The target is the bacterial [ribosomal protein bS18]-alanine N-acetyltransferase.

Target sequence: MYYEIVPMDRSHIEQIAALERECFSTPWTEQMLSDALFDSQASFIVAEAEDGHILGYAGLHVIVDEGYIDNIAVESDARRHGVASALLDVYCRFGAVNLAFLTLEVRASNQAAMGLYEKYGFQRAGLRPGYYQHPKEDAVIMTRYFNEQEGEQP

Starting binder: MELTKEEAKELVRKLAKEHGFTEKELAALEFILAISRYIEGKYTVPIVERLFAKRFKDVIEERARKQ

All structures and effects below are model-based predictions, untested by experiment.

Problem: Binder K24 and A27, in helix 2, graze target F38 and S40, respectively. Would K24V/A27W be a predicted gain or loss for binding?

Solution: A loss, with no reliable docked structure. Tryptophan may be too bulky here, though valine could share the blame. The starting binder remains the parent sequence.

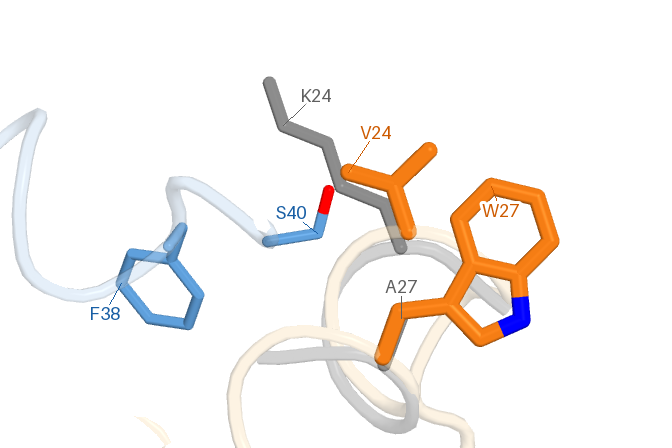
K24V/A27W near target F38 and S40, with old side chains gray, new ones orange and target residues blue. The close-ups each come from a single predicted structure, whose polar contacts are dashed; the text goes by what most predictions agree on, which may be fewer bonds.

Problem: Binder E25 touches target F38, and I35 touches target S43 and F94. Binder Y38 lies along target R93, F94 and V97 and hydrogen-bonds to N98, while binder R55 bonds to the target backbone at M8 and L37. Is E25D/I35V/Y38W/R55M predicted to strengthen or weaken binding?

Solution: Predicted to weaken it, leaving the binding mode uncertain. Smaller valine and larger tryptophan may both fit poorly around target F94.

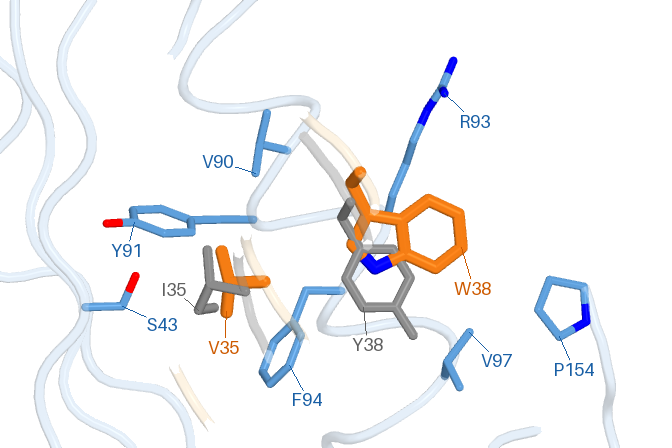
Y38W and I35V near target R93, F94 and V97.

Problem: Binder A34 skims target F94, and binder Y38 bonds to target N98. Predict the consequence of A34L/Y38F for target engagement.

Solution: Probably no change, so the parent sequence stays. Leucine still only skims target F94. Phenylalanine loses the N98 bond but keeps the packing and a backbone hydrogen bond to target R93, suggesting that the hydroxyl is dispensable.

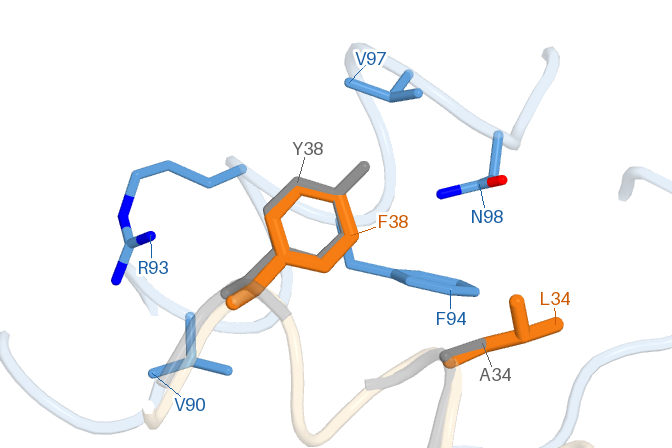
Y38F and A34L near target R93, F94 and N98.

Problem: Binder F31, in helix 2, nestles against target S40 through S43, V62 and F94, while binder Y38 covers target R93, F94 and V97. Is the binder expected to bind better with F31Q/Y38K?

Solution: No, worse, and no convincing complex forms. Polar side chains probably make poor replacements for rings on this partly hydrophobic surface, and target R93 may repel lysine.

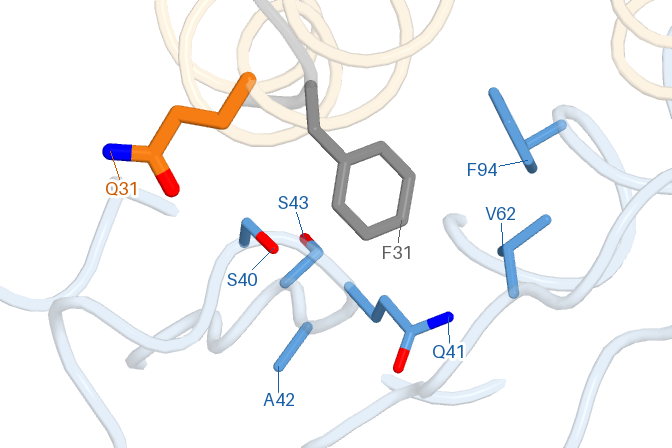
F31Q near target S40, S43, V62 and F94.

Problem: Binder F31 and Y38 both touch target F94, whereas binder R37 and I60 have no lasting target contact. Would F31M/R37Y/Y38F/I60L be a predicted gain or loss?

Solution: A gain, and this design becomes the parent sequence. M31 keeps target S40, Q41, S43 and V62, F38 keeps the tyrosine's packing, and Y37 and L60 make no stable contact. Binder I35 now reaches target V90 and Y91. Flexible methionine may let helix 2 settle closer, but no substitution can be credited alone.

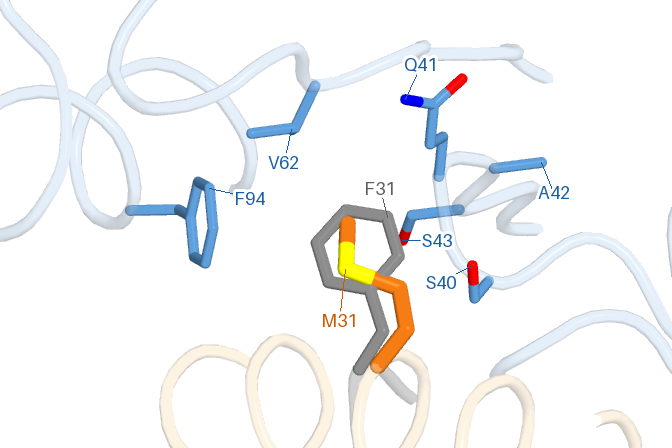
F31M near target S40, S43, V62 and F94.

Problem: Binder E25 rests on target F38, and binder I32 on target P7. Is E25D/I32V predicted to strengthen or weaken binding?

Solution: Neither; predicted binding stays about the same, and the parent sequence is kept. D25 only brushes target F38, while V32 still meets target P7. Both sites seem to tolerate shorter side chains.

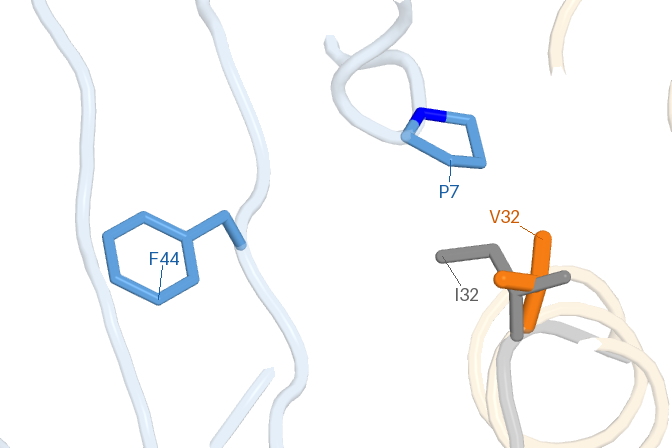
I32V near target P7 and F44.

Problem: Binder I32 in helix 2 and L51 in helix 3 both press on target P7. Predict the consequence of I32T/L51F for engagement.

Solution: Probably much stronger engagement, making this the new parent sequence. T32 holds target P7, but F51 has no persistent target contact. Binder D58 now bonds to the backbone of target R10 and touches the like-charged D9, while some packing elsewhere disappears. Helix 3 may have shifted, but the contacts do not explain so large a gain.

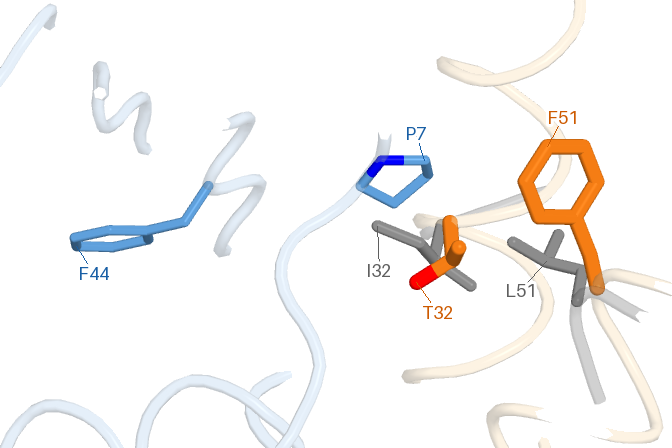
I32T/L51F near target P7 and F44.

Problem: Binder A28 and E62 both touch target F38, and E62 also hydrogen-bonds to target S34, near the like-charged D35. Is predicted binding better with A28F/E62M?

Solution: No, far worse, with no dependable placement on the target. A rigid ring at binder position 28 may crowd the surface around target F38, and methionine cannot replace glutamate's hydrogen bond.

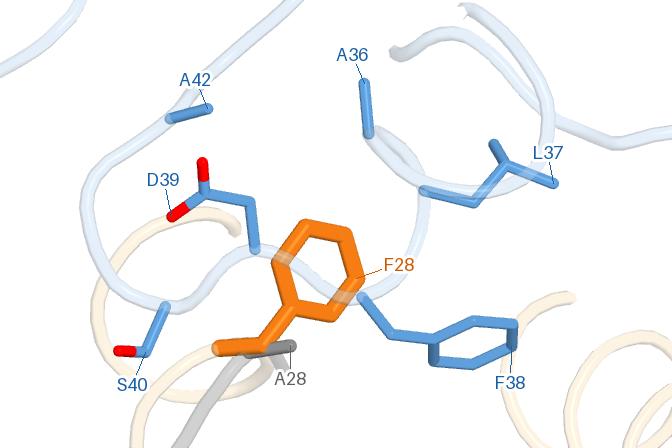
A28F near target L37, F38 and S40.

Problem: Binder K24 leans on target F38, and binder R55 bonds to the backbone of target L37. Would K24Q/R55F be a predicted gain or loss?

Solution: Neither one, so it is not adopted. Q24 bonds to the backbone of target F38, and F55 packs against that residue. These contacts may offset the ones given up.

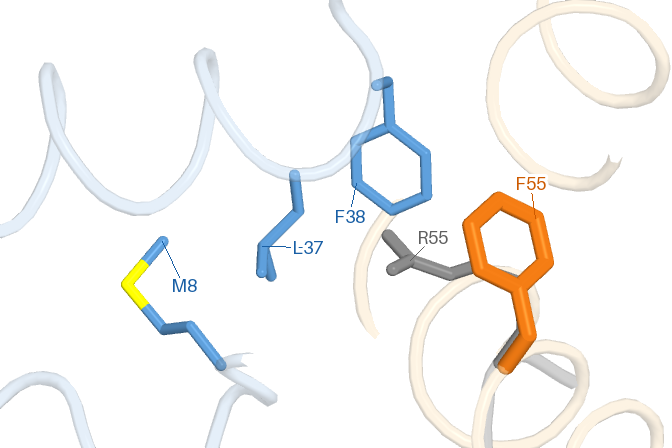
R55F near target M8, L37 and F38.

Problem: Binder K24 contacts target F38, while K54, in helix 3, hardly reaches target D9. Is K24Q/K54R predicted to strengthen or weaken binding?

Solution: Neither; the prediction is about level, and the parent sequence stands. Q24 again bonds to the backbone of target F38. R54 only grazes target V6, P7 and D9, so it probably adds little.

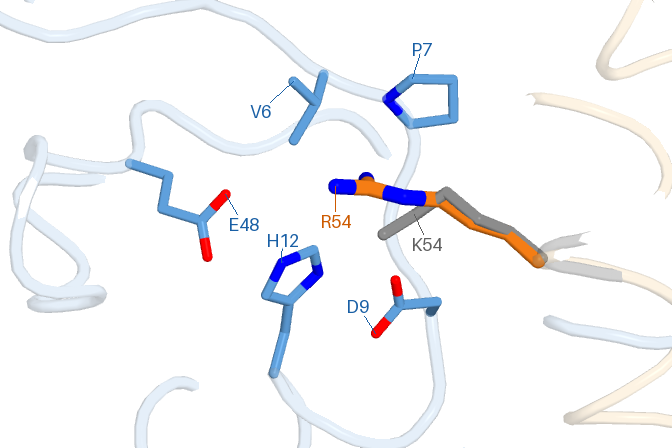
K54R near target V6, P7 and D9.

Problem: Binder K24 touches target F38, and the binder's own F38 covers target R93, F94 and V97. Predict the consequence of K24Y/F38Q for engagement.

Solution: Probably much weaker engagement. Y24 scarcely meets target F38. Q38 keeps its contacts with target R93 and F94 but loses V97. Glutamine likely covers this helix less well than a flat, nonpolar ring, although K24Y may contribute.

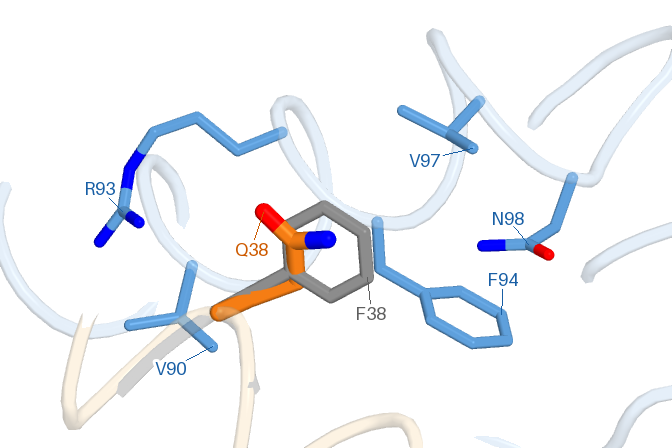
F38Q near target R93, F94 and V97.

Problem: Binder I35 sits against target Y91 and F94, and I39 against target I5, V6, P7 and V90. Binder K24 and R55 contact target F38 and L37, respectively. Is the binder expected to bind better with K24A/I35L/I39L/R55K?

Solution: No, far worse. L35 trades target Y91 for I45 and V90, L39 and K55 keep their partners, and A24 nearly loses target F38. Binder M31 also leaves target S40. Isoleucine's shape may matter, but these modest changes do not clearly explain the drop.

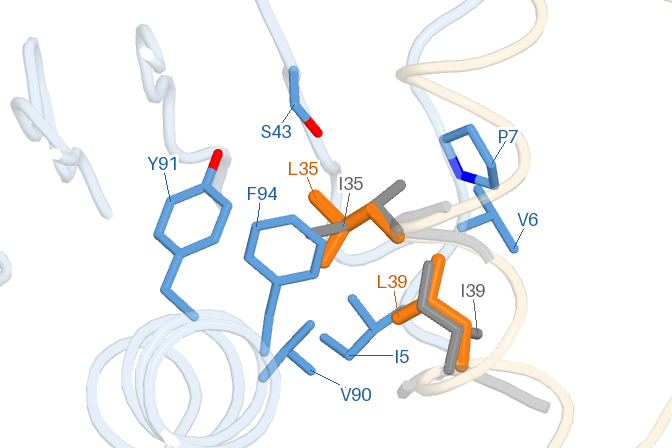
I39L and I35L near target I5, P7, V90 and F94.

Problem: Binder D58 touches target D9 and bonds to the backbone of R10. Binder K54 skims target D9, K24 rests on target F38, and F51 has no regular target partner. Would K24V/F51Y/K54P/D58E be a predicted gain or loss?

Solution: A large loss. Y51 reaches target V6 and P7, but V24 and P54 make only glancing contacts, and E58 touches target R10 without the backbone bond. Proline may distort helix 3, which would fit binder E62 losing target F38.

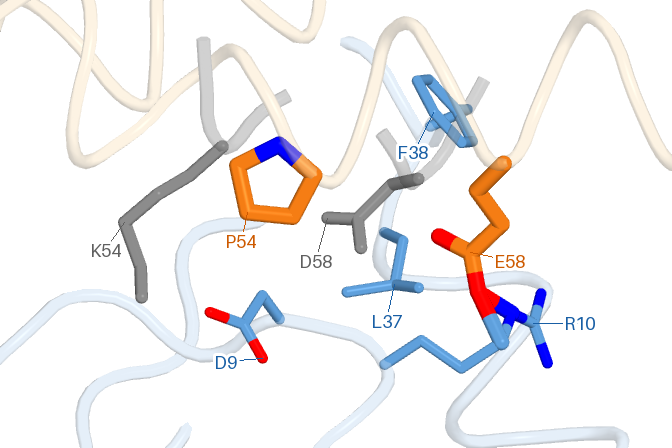
D58E and K54P near target D9 and R10.

Problem: Binder I35 and F38 both pack against target F94, while binder R55 and R65 hydrogen-bond to target L37 and Q31, respectively. Is I35Q/F38L/R55W/R65Q predicted to strengthen or weaken binding?

Solution: Predicted to weaken it greatly, with no trustworthy docking. Polar glutamine at 35 and the missing ring at 38 plausibly undermine the hydrophobic center, though neither is tested alone.

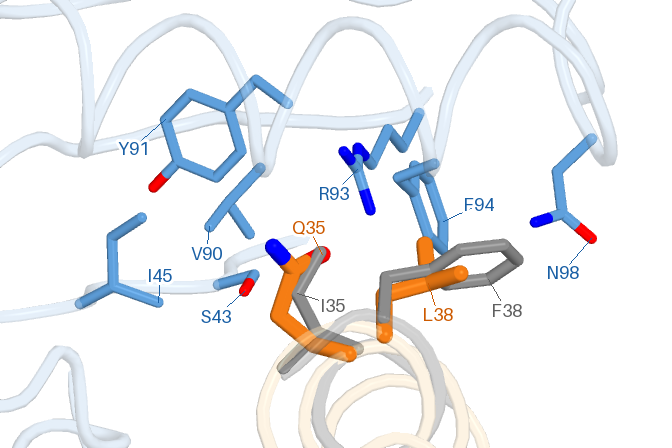
I35Q and F38L near target Y91, R93 and F94.

Problem: Binder A28 and E62 touch target F38, and Y37 now touches target P154. Binder E62 and R65 bond to target S34 and Q31, respectively. Predict the consequence of A28K/Y37N/E62Q/R65A for engagement.

Solution: Probably no change, so the parent sequence is retained. K28 bonds to the target backbone at A36, D39 and A42, and binder R55 forms a salt bridge with target D9. Q62 keeps only its packing, while N37 and A65 lose contact, so gains and losses may cancel. Position 28 apparently has room for a slender, flexible side chain.

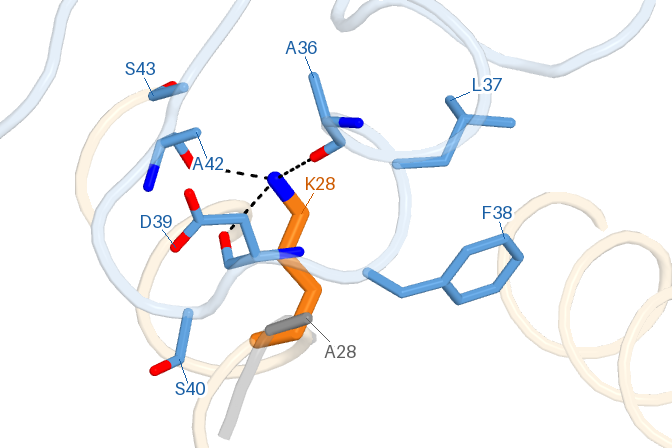
A28K near target A36, D39 and A42.

Problem: Binder F38 covers target R93, F94 and V97, and I39 meets target I5, V6, P7 and V90. Binder F51 and K54 have little or no target contact. Is predicted binding better with F38L/I39R/F51L/K54N?

Solution: No, far worse, and the complex is no longer modelled with confidence. Arginine probably forces a charge into a hydrophobic patch, while losing both phenylalanines may add to the cost.

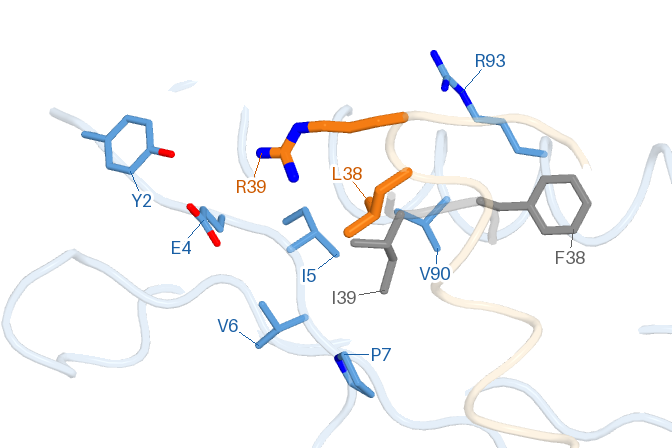
F38L and I39R near target I5, P7, V90 and R93.

The best design carries F31M/I32T/R37Y/Y38F/L51F/I60L. It has a confidently modelled interface and is predicted to bind far better than the starting binder.

Final binder: MELTKEEAKELVRKLAKEHGFTEKELAALEMTLAISYFIEGKYTVPIVERFFAKRFKDVLEERARKQ

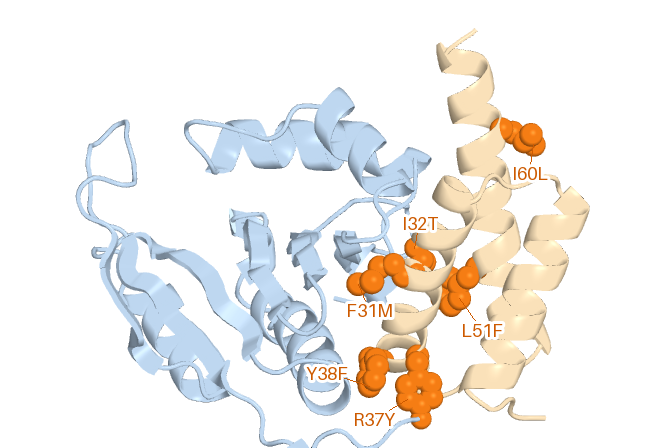
The final complex, with the target pale blue, the binder pale orange and the substituted side chains as orange spheres.

The predictions favor a hydrophobic face on binder helix 2: phenylalanine at 38, where tyrosine also serves, over target R93, F94 and V97; isoleucine at 35 against target Y91 and F94; and isoleucine at 39 against target I5 through P7 and V90. They also favor methionine at binder position 31 near target S43 and V62, and threonine at 32 on target P7, paired with phenylalanine at 51. In helix 3, binder D58 supplies a hydrogen bond to the backbone of target R10, while positions 55, 62 and 65 accept some replacements.

Because substitutions come in groups, individual blame is inferred. With that caution, the predictions argue against polar or charged side chains at binder positions 31, 35, 38 and 39, leucine at the last three of these, tryptophan at 38, bulky rings at 27 or 28, and proline within helix 3.